# Reading a minibinder interface, one mutant at a time

The target is an ACT domain-containing protein from Bacteria. Every structure here, and every verdict on binding, is computed from predicted models; nothing has been measured.

Target sequence: MSQFVLVASLQDVTGALERLLGLLRRRALPIESLSLYQADDNTLEVVLRFEDLDTPEDRVAAEVSSLYDVLSVRRPDQASCDAARELAVVKTHGDLEPALPEIVSDVLQRHSPDSMELSGTPHAIDRALAYLQEQGLITGVSRSGEMFPPGPHEIDT

Starting binder: MSDIRFEKVRVDGKDPDNKGIDVLIAYIDGKLHIHLSVRGFKDFDDQDEVLDLFAEAFREARKKQ

The two are predicted to dock like this:
């Protein structure tokens, strides 16, 4: 029903990721997705998506922020959501024809006889997948989840 | 400008039932960068195992850098 997205910037040191995951275990938080990427040489960005969270959102953010390894925690605003990117890997029926509509071709990065790689905003990927699903072309989908721009601290160096 | 490609990699669990996960690894302009993601935690019987496999995937990706 409800979704809550949190972006944590983590020091890239031994044990940092595991300590964050340990918090998630101890609180039995209802995770939907987890993404991680290197923001720079010393920093990881971790995107946490929760579904149907019973705990107050501000409390979850505060607990994550209290971890020693966590440099900052933010909830993405609309501008960040608009800048977010996502990958989808799609398994398809048979050989797809090259004349795909713009809503698919705009996000299509690569395809083979039975698969596609889509990259774009989550909204653009949603539209492409909806079209492919309506045409009966999809047998499977894996979606990465949102990747948000690096935190503001990286610009103030 | 930047060419971003993803590769789906299976990280297998150790149990006979093999509750492994599929993770995505990113290449930016042909160079490996650590980018991992897992969706659909509710589709797994044991979310703690998914977290363990995610941490393992991170360690494996680190070795490839």
């Amino acid at each position: 029903m409800s979704q809550f997205v949190l972006v944590a910037s983590l020091q890239d040191v031994t044990g940092a990721l595991e300590r964050l995951l340990g918090l998630l275990r101890r609180r039995a938080l209802p995770i939907e997705s987890l993404s991680l990427y290197q923001a720079d040489d010393n920093t990881l960005e971790v995107v946490l998506r929760f579904e149907d969270l019973d705990t107050p959102e501000d409390r979850v953010a505060a607990e994550v922020s209290s971890l020693y390894d966590v440099l900052s925690v933010r909830r993405p605003d609309q501008a960040s959501c608009d800048a977010a990117r996502e990958l989808a890997v799609v398994k398809t029926h048979g050989d797809l024809e090259p004349a795909l509509p713009e809503i698919v071709s705009d996000v299509l990065q690569r395809h083979s006889p039975d698969s596609m790689e889509l990259s774009g905003t989550p909204h653009a990927i949603d539209r492409a997948l909806a079209y492919l699903q309506e045409q009966g072309l999809i047998t499977g989908v894996s979606r990465s989840g949102e990747m948000f721009p690096p935190g503001p601290h990286e610009i103030d160096t | 400008m930047s060419d971003i490609r993803f590769e789906k990699v299976r990280v297998d669990g150790k149990d006979p039932d093999n509750k492994g996960i599929d993770v995505l690894i990113a290449y930016i302009d042909g160079k490996l960068h650590i980018h991992l993601s897992v969706r659909g935690f509710k589709d797994f019987d044991d979310q703690d195992e998914v977290l363990d496999l995610f941490a393992e995937a991170f360690r494996e990706a680190r070795k490839k850098q």

## Helix 1 and the first strand

The first mutant carries D48V and R62Q, both on the binder's helix 1. In the parent sequence, D48 sits against target R25 and forms a salt bridge with it, while R62 forms one with target D12. Rate D48V plus R62Q as a modification to the binder's binding.

Result: Harmful, most likely. The parent sequence stays. V48 still touches R25 but without the salt bridge, and Q62 keeps only a hydrogen bond to D12. Losing two charge pairs at once is a plausible cause.

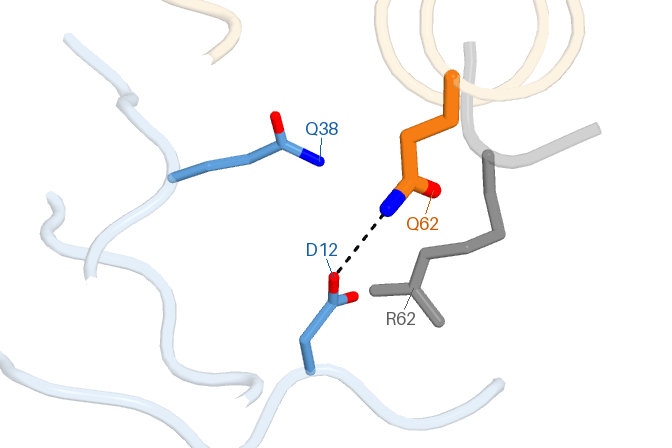
Close-up of R62Q near target residues D12 and Q38, with the old side chain gray, the new one orange and the target's residues blue. Each close-up shows one of several predicted models, with close polar atoms joined by dashes; only those that persist from model to model count as bonds in the text.

The next mutant pairs K8R, on strand 1, with F54K, on helix 1. K8 lies against target S142; F54 rests on target L17, L34 and L36. What does this pair do to the strength of the complex?

Result: It is predicted to weaken it severely, so the parent sequence stays. The model no longer places the binder reliably, so new contacts can't be read. K8R keeps its charge, whereas F54K puts a charge where an aromatic ring met three leucines. That makes F54K the likelier culprit, though the two were not separated.

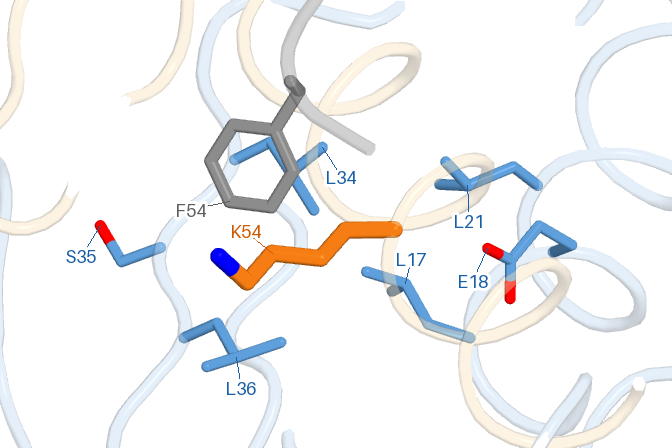
Close-up of F54K, laid onto the earlier design's pose, with target residues L17, E18, L21, L34, S35 and L36.

Now the same two positions take K8W and F54L. The old contacts are as before: K8 on S142, F54 on the three leucines. I'm tempted to drop this mutant from the panel. Would that mean missing a better binder?

Result: No, drop it; binding is predicted to decline. The parent sequence stays. W8 moves to target V89, and L54 reaches only L34. Leucine is smaller than phenylalanine and may fill the space less well, but K8W could share the blame.

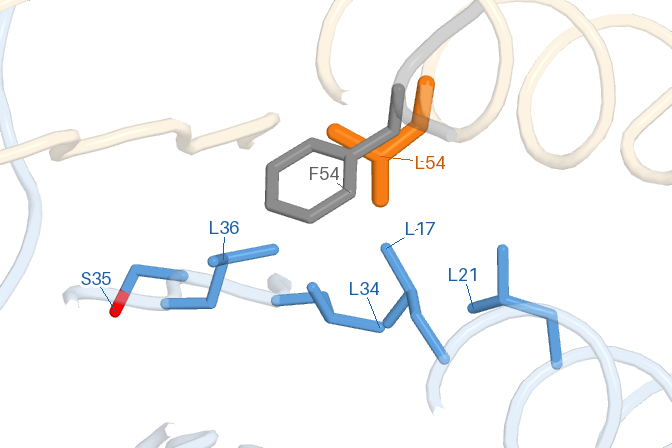
Close-up of F54L with target residues L17, L21, L34, S35 and L36.

Two more helix 1 substitutions come together: A55I and F58Y. A55 only grazes target L17, E18 and L21, while F58 sits firmly on L17, L36 and L44. Real talk, is this pair bad news for binding?

Result: No, it's neutral news, by prediction, and the parent sequence stays. I55 now rests on E18 and L21. Y58 keeps all of F58's contacts and adds a hydrogen bond to D12. Tyrosine is still aromatic, which may be why the packing survives; the extra contacts bring no visible gain.

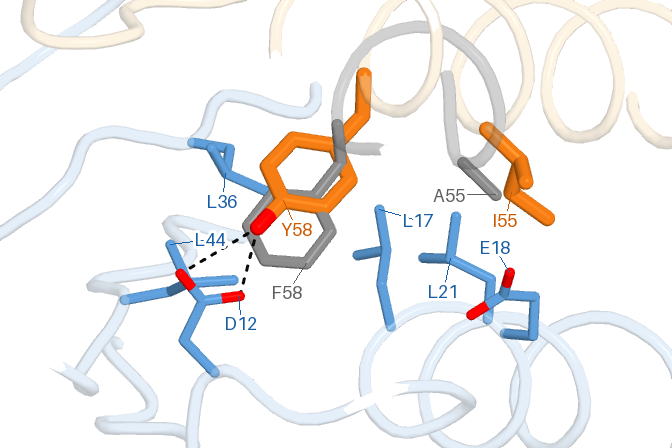
Close-up of F58Y and A55I with target residues D12, L17, E18, L21, L36 and L44.

## The strands facing L87, V89 and S142

The next mutant changes strand 2 with L24P and A26L. L24 touches target S144, and A26 has no lasting contact with the target. Rate L24P plus A26L as a modification to the binder's binding.

Result: Beneficial, most likely. Both substitutions are carried into the new parent sequence. P24 meets S142, and L26 reaches L87, V89 and S144. A larger hydrophobic side chain beside L87 and V89 probably helps, though L24P's share is unknown.

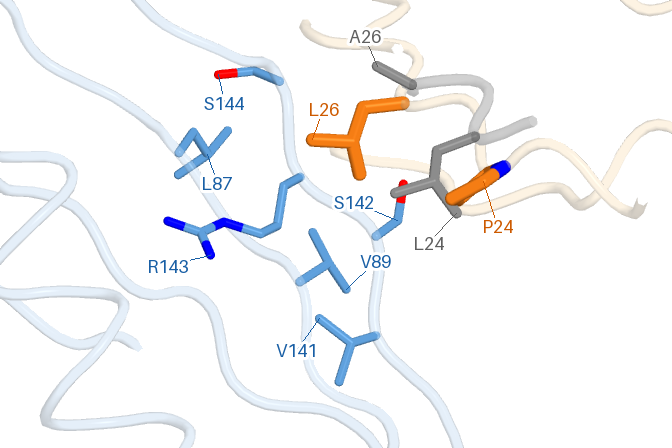
Close-up of A26L and L24P, the old binder laid onto the new pose, with target residues L87, V89, V141, S142, R143 and S144.

F6V on strand 1 now joins K31R and L32I on strand 3. F6 sits on target S142. K31 lies along Q38 and D40, with a salt bridge to D40. L32 pairs backbone to backbone with Q38 and also rests on it. What does this trio do to the strength of the complex?

Result: It is predicted to strengthen it, and all three substitutions join the parent sequence. V6 touches V89 as well as S142. R31 stays on Q38 and D40, hydrogen-bonds to D40's backbone and forms its salt bridge with D41 instead. I32 keeps L32's contacts. A positive charge beside two aspartates makes sense, but no single substitution can claim the gain.

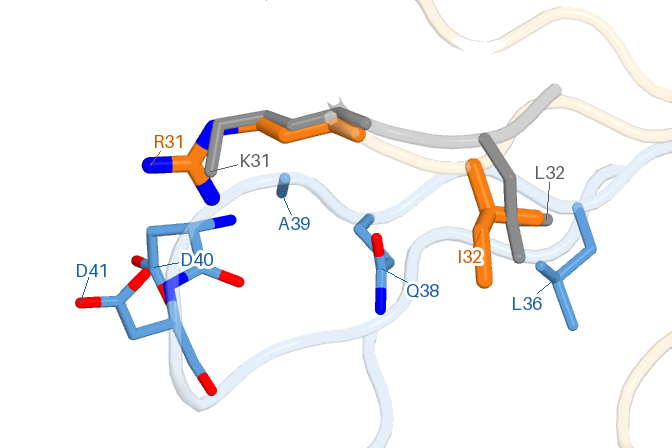
Close-up of K31R and L32I with target residues L36, Q38, A39, D40 and D41.

## Strand 3, helix 1 and the chain ends

Three substitutions arrive together: L36Y on strand 3, with F54H and R59L on helix 1. L36 pairs through its backbone with target L34, F54 covers L17, L34 and L36, and R59 forms a salt bridge with E18. I'm tempted to drop this mutant from the panel. Would that mean missing a better binder?

Result: No, drop it; binding is predicted to fall sharply. The parent sequence stays. Again the model gives no dependable placement. R59L removes the charge opposite E18 and F54H adds polarity among leucines; either could hurt, and the blame can't be divided.

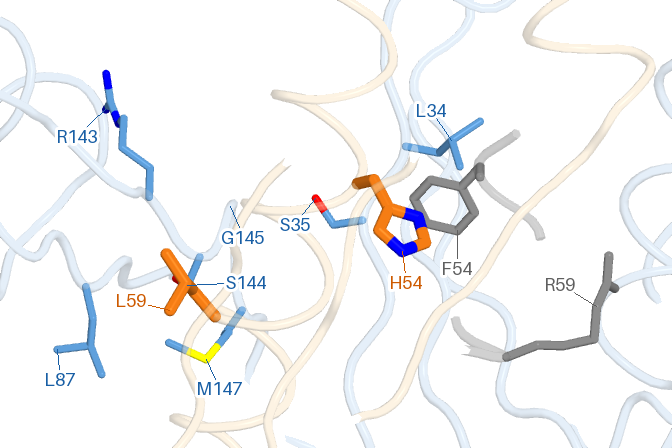
Close-up of F54H and R59L, laid onto the earlier design's pose, with target residues L34, S35, L87, R143, S144, G145 and M147.

At the chain ends, S2A is combined with Q65F. S2 makes a hydrogen bond from its backbone to target R110, and Q65 makes one to target Q38. Real talk, is this pair bad news for binding?

Result: Yes, binding is predicted to suffer, and the parent sequence stays. A2 merely grazes R110, and F65 finds no stable partner. Phenylalanine's side chain can't replace glutamine's hydrogen bond, which may account for part of the loss.

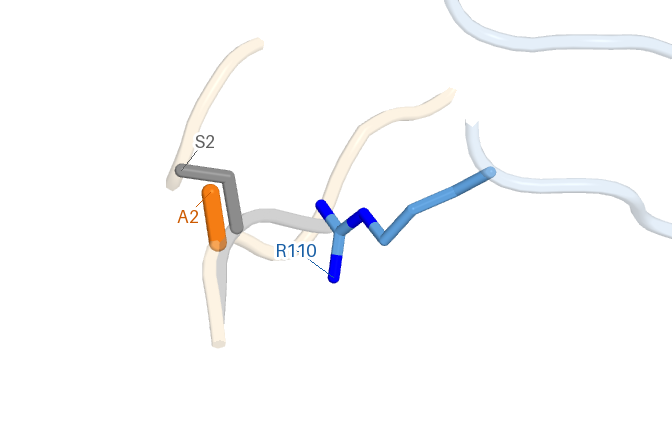
Close-up of S2A with target residue R110.

## Back along the strands

P24K, on strand 2, is tried with I32V, on strand 3. P24 just brushes S142, while I32 pairs with Q38 through its backbone and rests on it. Rate P24K plus I32V as a modification to the binder's binding.

Result: Neutral, most likely. The parent sequence stays. K24 hydrogen-bonds to the backbone of target V141 and sits on S142; V32 keeps every contact of I32. Valine and isoleucine are similar in size and polarity, which fits a small effect.

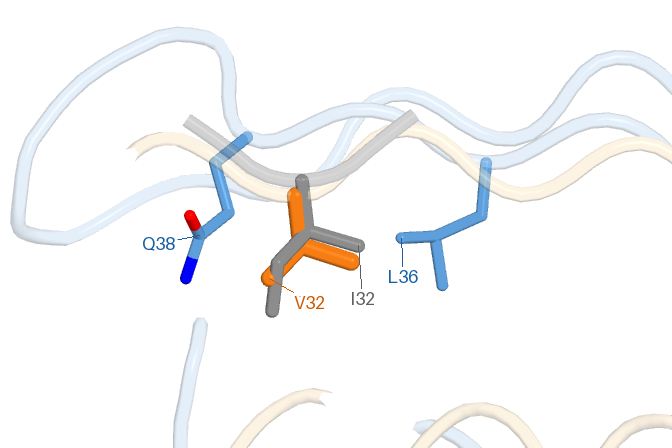
Close-up of I32V with target residues L36 and Q38.

The next mutant has I4V on strand 1 and R59K on helix 1. I4 touches target E117, and R59 holds its salt bridge with E18. What does this pair do to the strength of the complex?

Result: Nothing notable, by prediction, so the parent sequence stays. V4 touches L87 and E117, and K59 keeps the salt bridge. Preserving the positive charge at 59 is the likely reason little changes there.

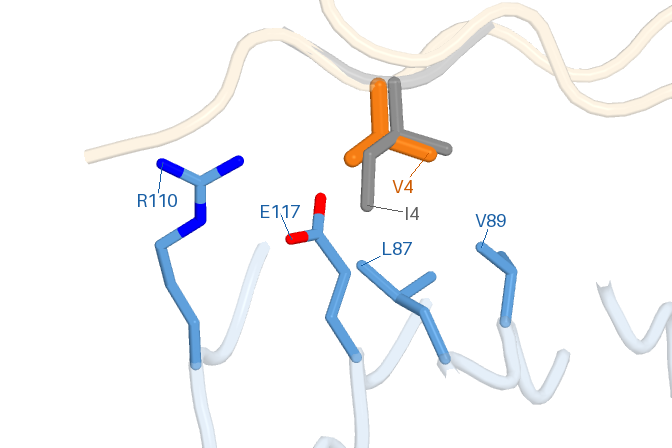
Close-up of I4V with target residues L87, V89, R110 and E117.

L26A on strand 2 is now paired with S37D on strand 3. L26 rests on target S142, R143 and S144; S37 only skims E32 and S33. I'm tempted to drop this mutant from the panel. Would that mean missing a better binder?

Result: No, it is predicted to bind about the same, and the parent sequence stays. A26 loses its lasting contacts, while D37 touches the target as lightly as S37 did. The contacts don't explain why losing the leucine costs so little; S37D may or may not be compensating.

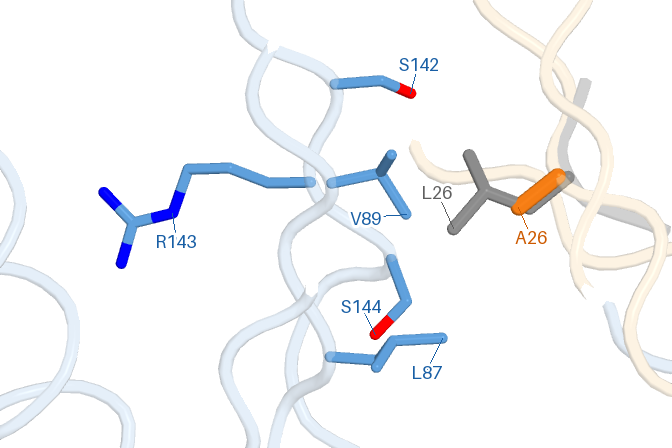
Close-up of L26A with target residues L87, V89, S142, R143 and S144.

F58Y returns, this time with Q65R at the chain end. F58 sits on L17, L36 and L44, and Q65 hydrogen-bonds to Q38. Real talk, is this pair bad news for binding?

Result: Yes, binding is predicted to suffer badly. The parent sequence stays. Y58 again keeps its packing and gains a hydrogen bond to D12. R65 forms a salt bridge with D41, but R31 loses its own. Two positive side chains may be competing for one aspartate, though that hardly explains so large a drop. F58Y was neutral alongside A55I, so suspicion leans towards Q65R.

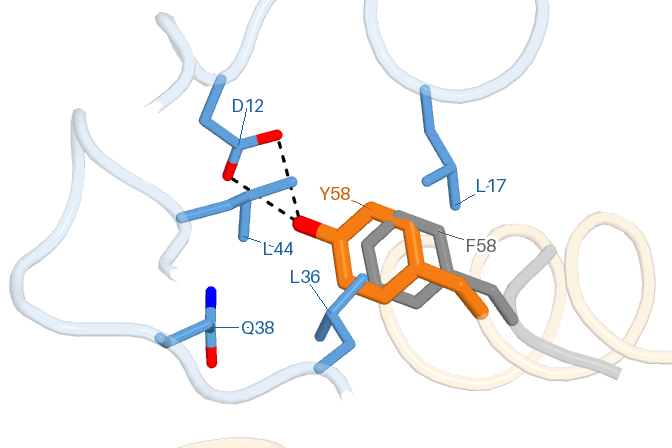
Close-up of F58Y with target residues D12, L17, L36, Q38 and L44.

S37D also returns, now with V9I on strand 1. V9 has no lasting contact with the target, and S37 only skims E32 and S33. Rate V9I plus S37D as a modification to the binder's binding.

Result: Beneficial, most likely. Both substitutions enter the parent sequence. Neither residue gains a direct contact of note, but nearby V38 now meets S33 and R39 pairs with E32 through the backbone. The contacts don't show which substitution matters, or why.

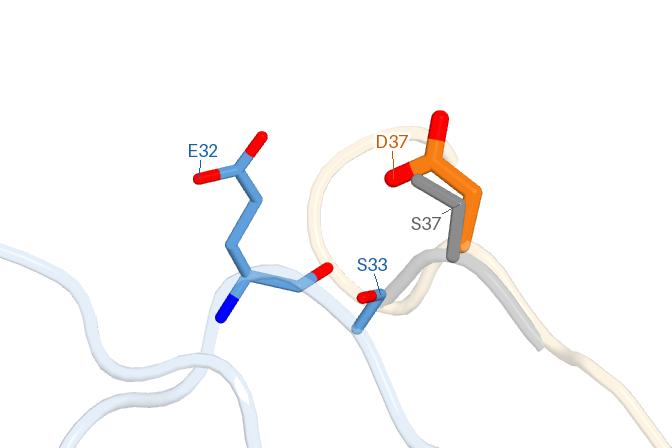
Close-up of S37D with target residues E32 and S33.

## Strands and helix together

I4V and L26Q, on strands 1 and 2, combine with L51A on helix 1. I4 touches L87 and E117; L26 covers L87, S142, R143 and S144; L51 rests on L21. What does this trio do to the strength of the complex?

Result: It is predicted to weaken it, and the parent sequence stays. V4 keeps its contacts, and A51 still reaches L21. Q26 hydrogen-bonds to S142 and to the backbone of L87, but rests only on S144. Losing hydrophobic bulk at 26 and 51 together may be the cost.

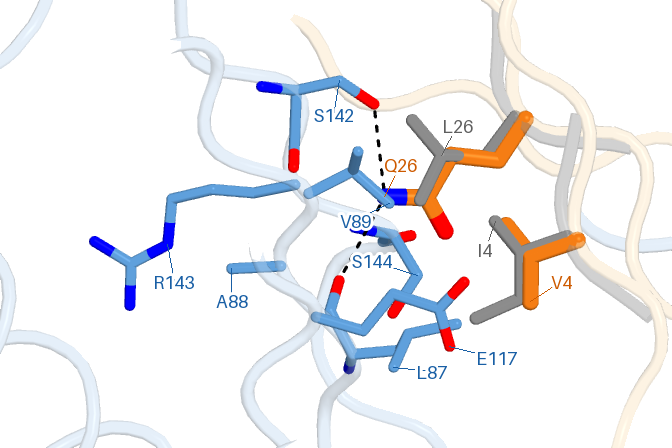
Close-up of L26Q and I4V with target residues L87, A88, V89, E117, S142, R143 and S144.

Three larger side chains come next: I28F on strand 2, I34R on strand 3 and A55W on helix 1. I28 sits on L87, I34 pairs through its backbone with L36, and A55 touches E18. I'm tempted to drop this mutant from the panel. Would that mean missing a better binder?

Result: No, drop it; binding is predicted to decline steeply. The parent sequence stays. The whole binder shifts: R34 pairs with Q38 instead of L36, and L26 loses S142 and R143. F28 stays on L87, and W55 touches L17 and E18. The added bulk may not fit the original arrangement, but which substitution forces the shift is unknown.

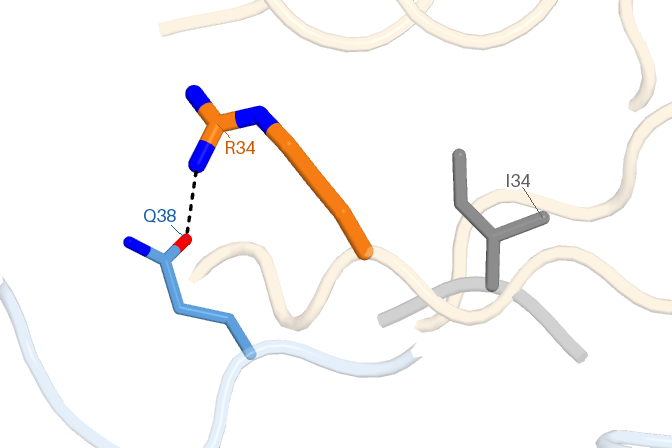
Close-up of I34R, the old binder laid onto the new pose, with target residue Q38.

H33Y on strand 3 is tried with L53A on helix 1. H33 rests on target Y37, S144 and M147, while L53 has no lasting target contact. Real talk, is this pair bad news for binding?

Result: No, it's neutral news, by prediction, and the parent sequence stays. Y33 touches the same three residues. Both side chains are aromatic, which probably lets one stand in for the other.

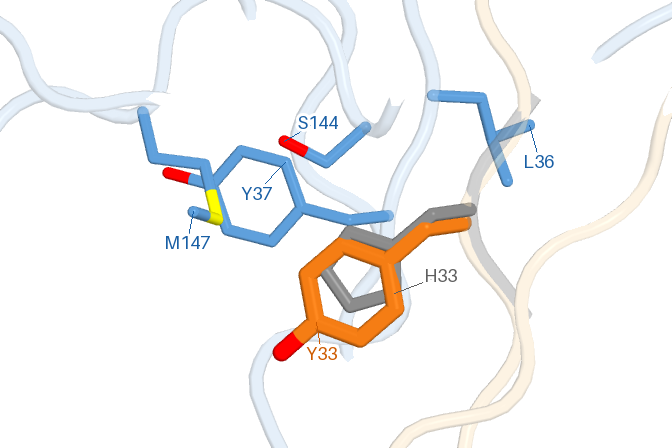
Close-up of H33Y with target residues L36, Y37, S144 and M147.

M1H and D15K, in loops, accompany L53A. M1 only grazes R110; D15 and L53 have no lasting contact with the target. Rate this trio as a modification to the binder's binding.

Result: Neutral, most likely. The parent sequence stays. H1 still only grazes R110, and the other two remain without contacts. Even D15K's reversal of charge seems to matter little, probably because it happens away from the target.

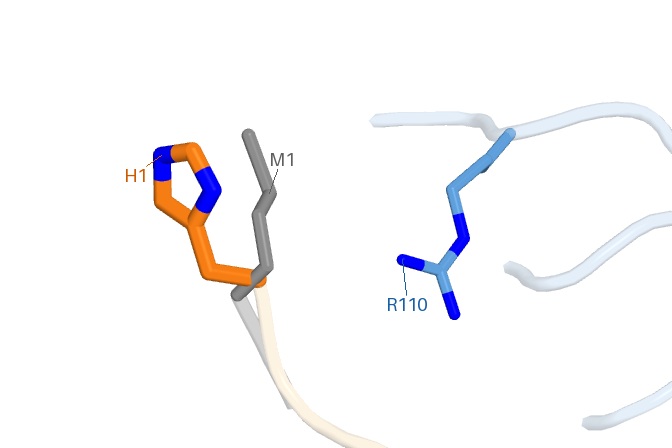
Close-up of M1H with target residue R110.

## The finished design

The best design overall is the parent sequence left standing here. It carries F6V, V9I, L24P, A26L, K31R, L32I and S37D, and is predicted to bind far better than the starting binder.

Final binder: MSDIRVEKIRVDGKDPDNKGIDVPILYIDGRIHIHLDVRGFKDFDDQDEVLDLFAEAFREARKKQ

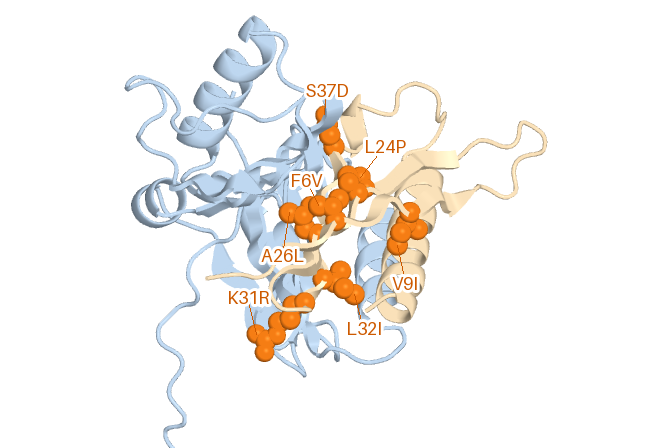
The whole final complex, with the target pale blue, the binder pale orange and the side chains that differ from the start shown as orange spheres.

## What this target wants from a binder

The predictions favor an aromatic, hydrophobic side chain at 54, against target L17, L34 and L36. Leucine, lysine and histidine there all came with losses, though never alone. Position 58 meets L17, L36 and L44, and phenylalanine is the safe choice; tyrosine keeps the contacts, but its record is mixed.

Around that core, charge should match charge. The predictions favor an acid at 48 facing R25, and positive side chains at 59 facing E18, at 62 facing D12 and at 31 near D40 and D41. At 59, lysine serves as well as arginine. At 65, glutamine is the cautious choice, since both replacements came in losing pairs.

On the strands, small hydrophobic residues suit 4, 6 and 32, and an aromatic suits 33. Leucine at 26 came with a gain, yet alanine there was tolerated beside S37D, so its value is uncertain. What to avoid is polar or charged groups among the leucines, loss of paired charges, and several bulky changes at once.